# Fitting a minibinder to the toxin RelE

The target, the addiction module toxin RelE: MAFDYDLTDKLKFKIKKLVKKDKKKVEVINRKIKEIVQTEYNAIDSRYKNLRHEMSDRKRVHIDGPFVITFRVDKDKNFILFLDYDHHDRIYK

The starting design, a minibinder of 66 residues: MYKAEVRFLVLVGHVLIEQLRKRGKDVPEAVREWNAFLERLRKGGATEESLREVKRIVDDLFEMLQ

Backbone model:
């Protein structure tokens, strides 16, 4: 059973900008979201580690060169909230 | 399998329609097709056919925006 998911308004806004500029990056994001939400319930935590410190409630994955997506998993609700997409140098701000 | 991709492409399609309107393009046929697709999706859910449909519609909308 795949996770349900949603995107934050911040991430939706960034996708809106990418739709205008870079169809390929939009397709890459789509594929990565599919991959993450189809990860088995029992494998999600070993597959994707949480960040440290004040961001320990969220996970990160590299997606296309220097870019990353961050997301939060709620296993009790079988739900993933995708939080942000940015260059790894900027994502921790 | 189809639900996650269809949901994402629905977001993309909404964005493309909005961008066409902002550029002053009069696209009543594209809007009707999009709304008809959304109605079919609401009634029938996300299937392999839904995924093929939304991919085609989104590709057409990208071409209109160029």
């Amino acid at each position: 059973m795949a996770f349900d998911y949603d995107l934050t308004d911040k991430l939706k806004f960034k996708i809106k900008k990418l739709v205008k500029k870079d169809k390929k990056k939009v397709e890459v994001i789509n594929r990565k979201i599919k991959e993450i939400v189809q990860t088995e319930y029992n494998a999600i935590d070993s597959r994707y580690k949480n960040l440290r410190h004040e961001m320990s409630d969220r996970k990160r994955v590299h997606i296309d060169g220097p870019f990353v997506i961050t997301f939060r998993v709620d296993k009790d609700k079988n739900f993933i909230l995708f939080l942000d997409y940015d260059h790894h140098d900027r994502i921790y701000k | 399998m189809y639900k996650a991709e269809v949901r994402f492409l629905v977001l993309v399609g909404h964005v493309l329609i909005e961008q066409l309107r902002k550029r002053g393009k009069d696209v009543p046929e594209a809007v009707r097709e999009w709304n008809a697709f959304l109605e079919r999706l609401r009634k029938g859910g996300a299937t392999e056919e839904s995924l093929r449909e939304v991919k085609r519609i989104v590709d057409d909308l990208f071409e209109m925006l160029q």

The site on RelE has a strand carrying Tyr5 and Asp6, and a helical surface with hydrophobic Ile15, Val19, Val26, Ile29 and Ile33, bordered by Lys16, Lys20, Lys23 and Lys34. The binder meets it with its first helix and part of its third. All structures and binding effects here are computed, and none has been measured.

## The strand and the lysine border

The binder's Arg7 forms a salt bridge with RelE's Asp6, lies against its Tyr5 and hydrogen-bonds to that tyrosine's backbone. Would asparagine in place of Arg7 make a stronger or a weaker candidate? Weaker, the prediction says. No reliable bound structure emerges, but asparagine is short and neutral, so it probably cannot replace the salt bridge.

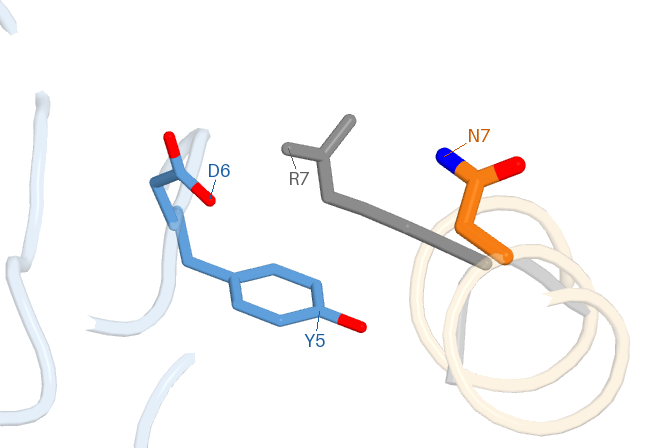
Asparagine (orange) in place of Arg7 (gray), with RelE's Tyr5 and Asp6 (blue). Each close-up shows one of several predicted models, with close polar atoms joined by dashes; the discussion ignores those that don't recur across predictions.

Now take valine in place of Arg7, facing the same strand residues. Would passing over this mutant mean missing a better binder? No, predicted binding falls sharply. The complex cannot be modelled with confidence, though valine's side chain offers neither charge nor hydrogen bonds, and its branching suits a helix poorly.

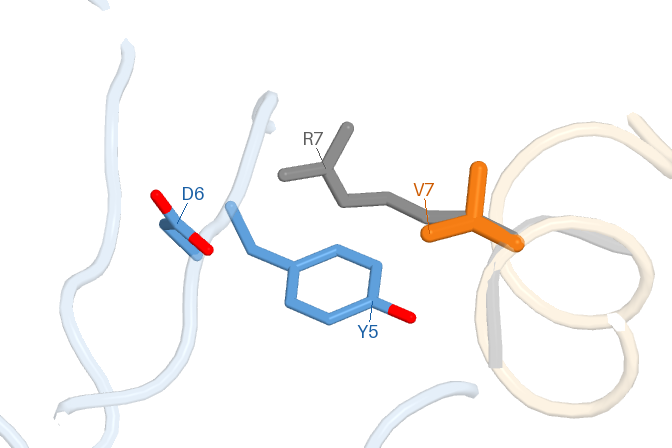
Valine in place of Arg7, laid onto the earlier design's pose beside RelE's Tyr5 and Asp6.

The binder's Gln19 rests against RelE's Lys20. Is binding better with glycine in place of Gln19, or not? Not better; it is predicted to be about the same. Glycine makes no lasting contact, and the binder's Lys22 comes near the like-charged Lys20. The glutamine's contact apparently contributes little.

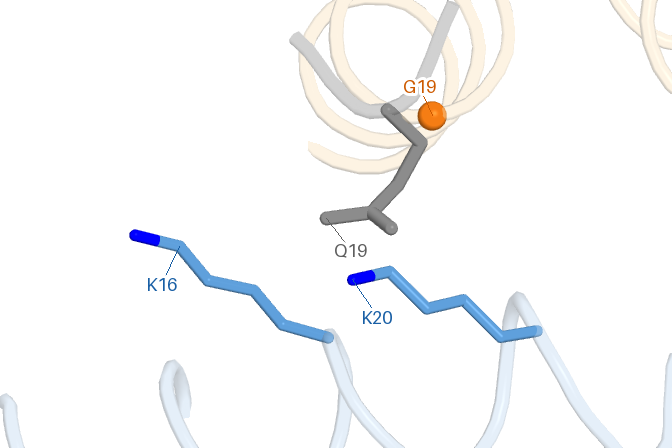
Glycine in place of Gln19, with RelE's Lys16 and Lys20.

On the binder's third helix, Asp59 forms a salt bridge with RelE's Lys23. Does serine in place of Asp59 enhance binding? No, it reduces predicted binding. How this mutant would sit is uncertain, but losing the charge pair is a plausible cause.

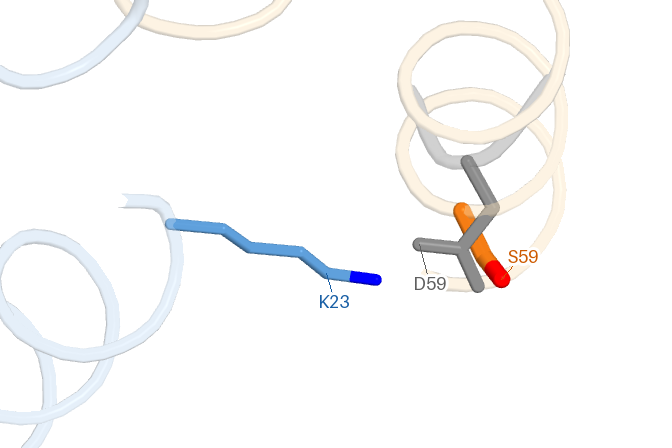
Serine in place of Asp59, with RelE's Lys23.

## Around RelE's Val19

The binder's Phe62 lies against RelE's Val19 and Lys23. Does methionine in place of Phe62 make a better or a worse binder? A far worse one, by prediction, with no dependable placement on the target. A flexible chain may be a poor substitute for a broad, rigid ring.

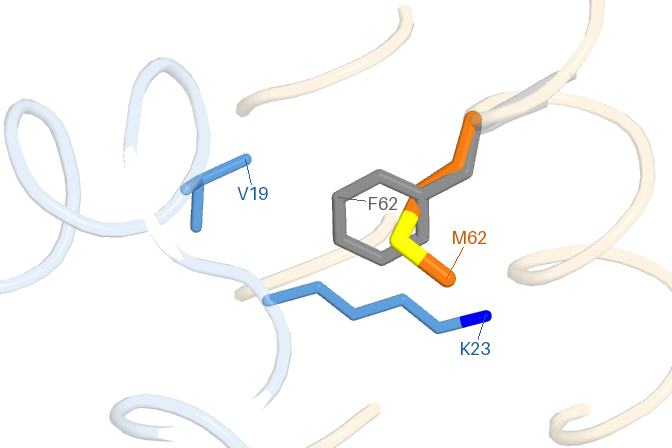
Methionine in place of Phe62, laid onto the earlier design's pose beside RelE's Val19 and Lys23.

Back on the first helix, the binder's Val15 touches RelE's Lys16 and Val19. Would leucine in place of Val15 give a stronger or a weaker candidate? Much stronger, the modelling suggests, and this becomes the best design so far. Leu15 meets RelE's Ile15 and Lys16, while the binder's Val12 gains contact with RelE's Val26. The longer side chain probably reaches the hydrophobic surface better, and leucine also favors a helix more than valine does.

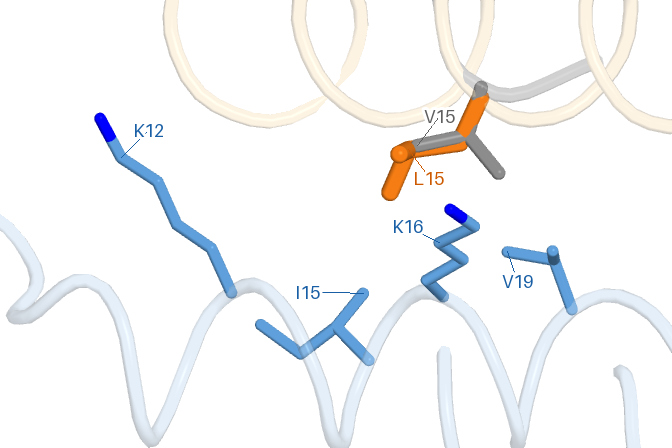
Leucine in place of Val15, with RelE's Lys12, Ile15, Lys16 and Val19.

With Leu15 carried forward, consider tryptophan in place of Phe62, whose ring still covers RelE's Val19 and Lys23. Would skipping it cost us a better binder? No, it is expected to bind about equally well. Tryptophan keeps both contacts, reaches RelE's Val26 and hydrogen-bonds to the backbone of Val19. However, the binder's Val12 and Gln19 lose touch with RelE's Val26 and Lys20, so gains and losses may cancel. Phe62 stays.

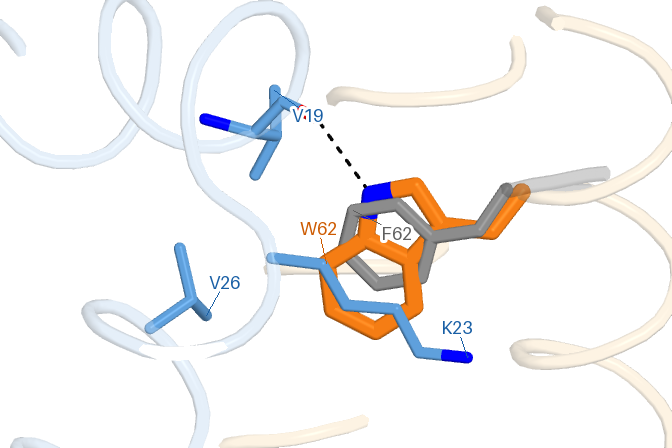
Tryptophan in place of Phe62, with RelE's Val19, Lys23 and Val26.

Return to the binder's Gln19, lying against RelE's Lys20. Is binding better with glutamate in place of Gln19? Better, yes, in the prediction, and Glu19 joins Leu15 in the best design so far. It still rests on Lys20, while the binder's Lys22 now lies near that lysine instead of RelE's Lys16. No salt bridge appears for Glu19, so the gain may come from a looser attraction to this positive border.

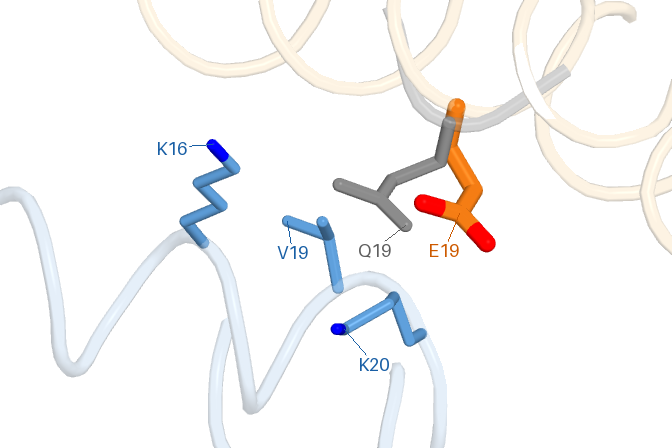
Glutamate in place of Gln19, with RelE's Lys16, Val19 and Lys20.

The binder's Val12 now sits against RelE's Val26. Does leucine in place of Val12 turn this into a better or a worse binder? A much worse one, as computed. Leucine touches Val26 too, so the contacts do not explain the drop; perhaps its extra bulk fits the space badly.

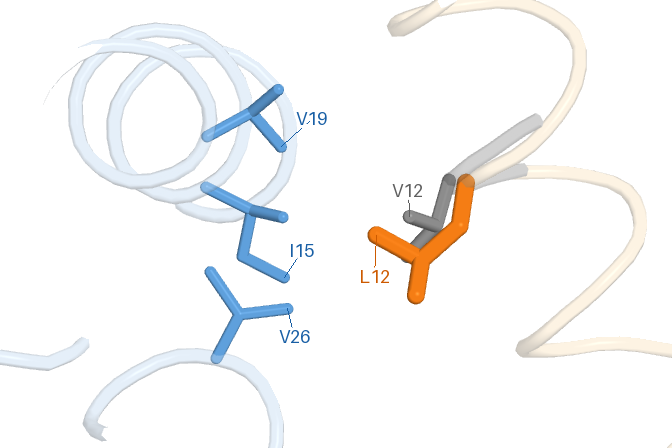
Leucine in place of Val12, with RelE's Ile15, Val19 and Val26.

Would methionine in place of Val12, at that same contact with RelE's Val26, be a stronger or a weaker candidate? Far weaker, the prediction indicates, and its bound arrangement is unresolved. Taken with leucine, this suggests that the position needs a compact side chain.

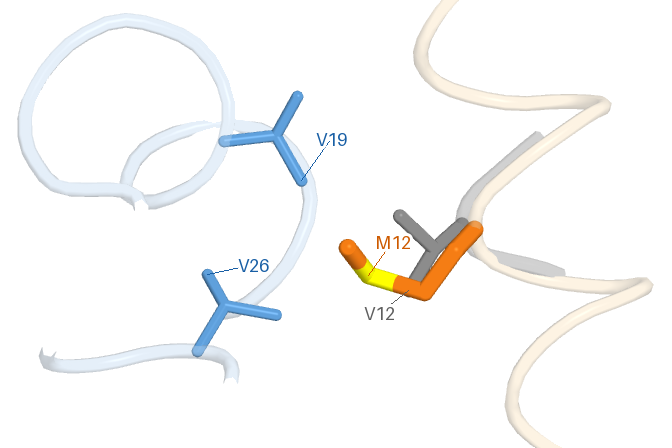
Methionine in place of Val12, with RelE's Val19 and Val26.

Next comes tyrosine in place of Phe62, adding a hydroxyl to the ring on RelE's Val19 and Lys23. Would leaving it out mean missing a better binder? No, predicted binding is about level. Tyrosine keeps only the Lys23 contact, and the binder's Val12 loses RelE's Val26, but the binder's Asp59 is no longer close to RelE's like-charged Glu27. All three aromatic residues fare similarly, so the ring itself is probably what matters.

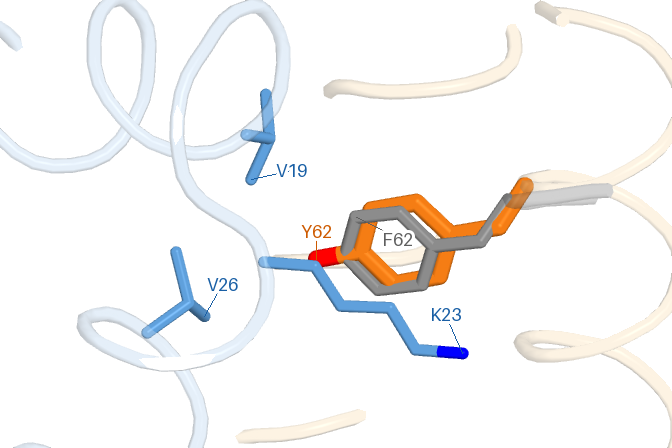
Tyrosine in place of Phe62, with RelE's Val19, Lys23 and Val26.

## Between RelE's strand and Lys34

The binder's Arg7 still holds RelE's Tyr5 and Asp6. Is binding better with tyrosine in place of Arg7, or not? It is predicted to be worse. The new ring only grazes Tyr5, and the loss of the salt bridge and hydrogen bond likely accounts for the decline.

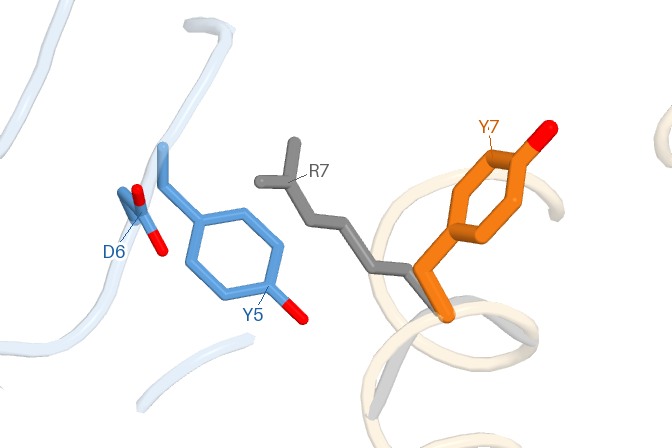
Tyrosine in place of Arg7, with RelE's Tyr5 and Asp6.

The binder's Phe8 sits among RelE's Ile15, Val26, Ile29, Asn30 and Ile33, and its backbone hydrogen-bonds to Tyr5. Does serine in place of Phe8 improve matters? No, computed binding is far worse, and no trustworthy complex is found. Small, polar serine would presumably leave that largely hydrophobic patch unfilled.

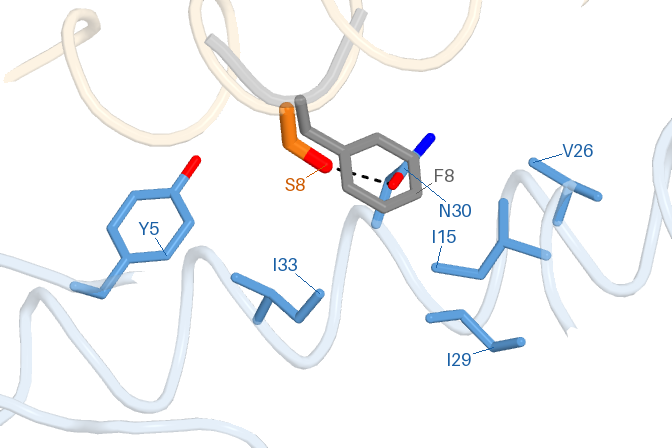
Serine in place of Phe8, with RelE's Tyr5, Ile15, Val26, Ile29, Asn30 and Ile33.

The binder's Glu5 makes a salt bridge with RelE's Lys34. Does leucine in place of Glu5 enhance binding? No, it is expected to reduce binding greatly. The mutant's position on RelE is uncertain, but leucine cannot pair with a charge, which suggests that this bridge matters.

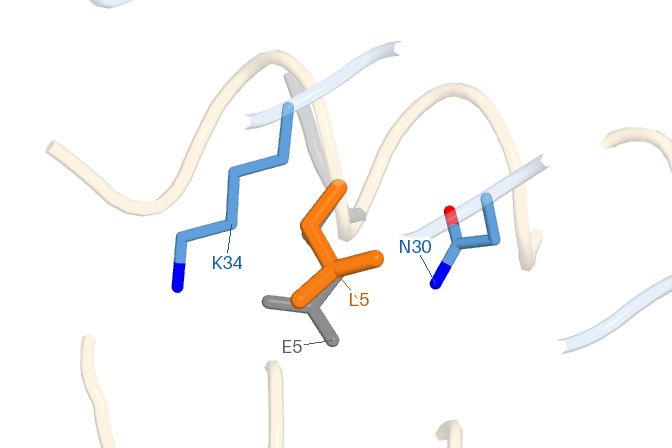
Leucine in place of Glu5, with RelE's Asn30 and Lys34.

The binder's Ala4 touches RelE's Tyr5 and hydrogen-bonds to it through its own backbone. Would you expect a better or a worse binder with tryptophan in place of Ala4? The prediction is a worse one. Tryptophan keeps those interactions and adds RelE's Lys34 and Val37, while the binder's Glu5 gains a hydrogen bond to RelE's Asn30. These contacts leave the decline unexplained: touching more of a target need not mean fitting it better.

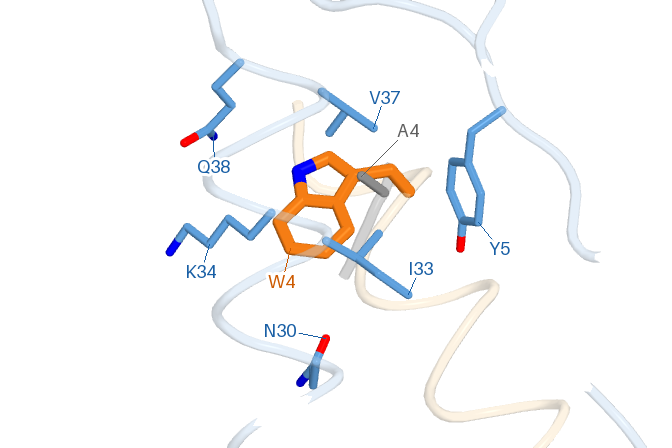
Tryptophan in place of Ala4, with RelE's Tyr5, Asn30, Ile33, Lys34, Val37 and Gln38.

## The binder's second helix and the face of its first

Pro28, in the binder's second helix, has no lasting contact with RelE. Would aspartate in place of Pro28 make a stronger or a weaker candidate? Neither; the two are modelled as roughly equivalent. Aspartate also makes no steady contact, probably lying too far away to matter.

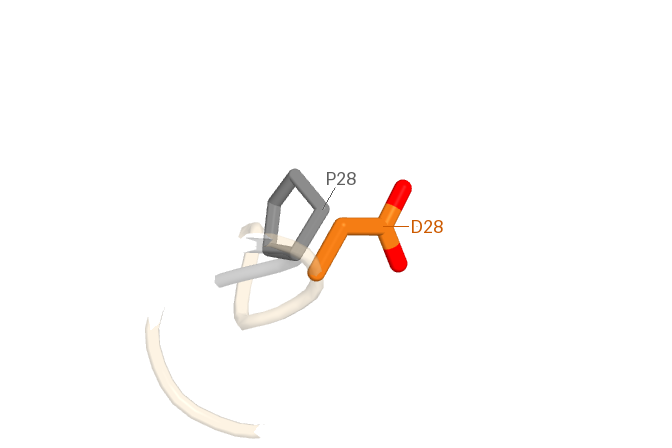
Aspartate in place of Pro28, with no RelE residue close enough to draw.

Consider tryptophan in place of Arg7, the partner of RelE's Tyr5 and Asp6. Would setting it aside lose us a better binder? No, predicted binding declines. Tryptophan merely brushes Tyr5. Since small and aromatic replacements all fall short, arginine's combination of reach, charge and hydrogen bonding seems to be what suits the strand.

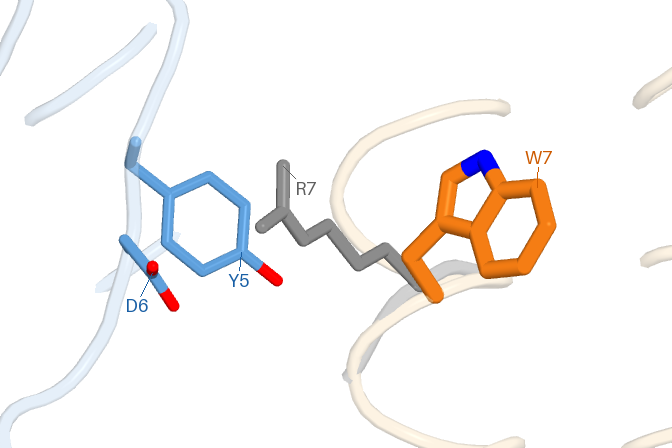
Tryptophan in place of Arg7, with RelE's Tyr5 and Asp6.

The binder's Leu16 leans on RelE's Val19. Is binding better with isoleucine in place of Leu16, or not? Not better; the prediction is essentially unchanged. Isoleucine keeps the contact, which appears to tolerate either hydrophobic shape.

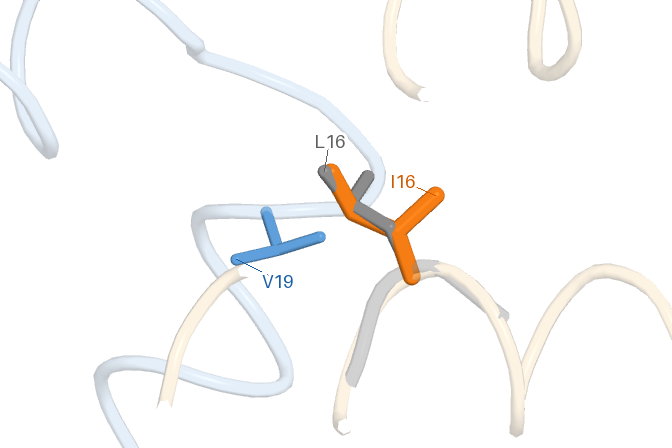
Isoleucine in place of Leu16, with RelE's Val19.

## The whole interface

The best design overall carries leucine in place of Val15 and glutamate in place of Gln19, and is predicted to bind far better than the start.

Its sequence: MYKAEVRFLVLVGHLLIEELRKRGKDVPEAVREWNAFLERLRKGGATEESLREVKRIVDDLFEMLQ

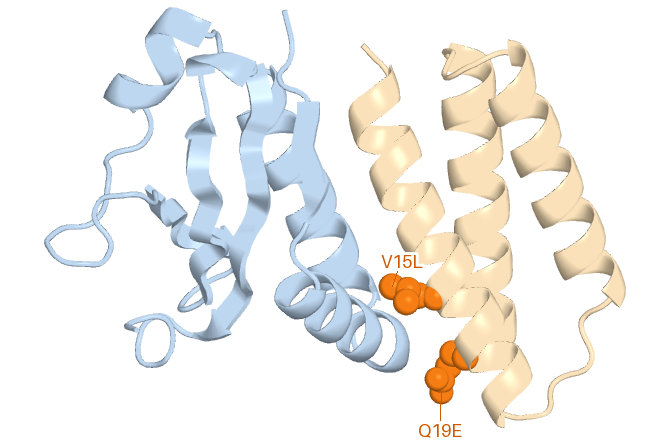
The final complex, with RelE pale blue, the binder pale orange and the side chains that differ from the start as orange spheres.

What, then, does RelE want from a binder? On its hydrophobic surface, the predictions favor side chains of well-matched size: phenylalanine at binder position 8, compact valine at 12, leucine at 15, leucine or isoleucine at 16, and an aromatic ring at 62. Around these they favor complementary charges, with the binder's Arg7 facing RelE's Asp6, and its Glu5, Glu19 and Asp59 facing RelE's Lys34, Lys20 and Lys23, respectively.

They argue against removing those charges, giving up the rings at 8 and 62, lengthening the side chain at 12 or putting bulky tryptophan at 4. Above all, they favor choosing size position by position: the same change from valine to leucine greatly improves predicted binding at 15 and greatly harms it at 12, just one helical turn away.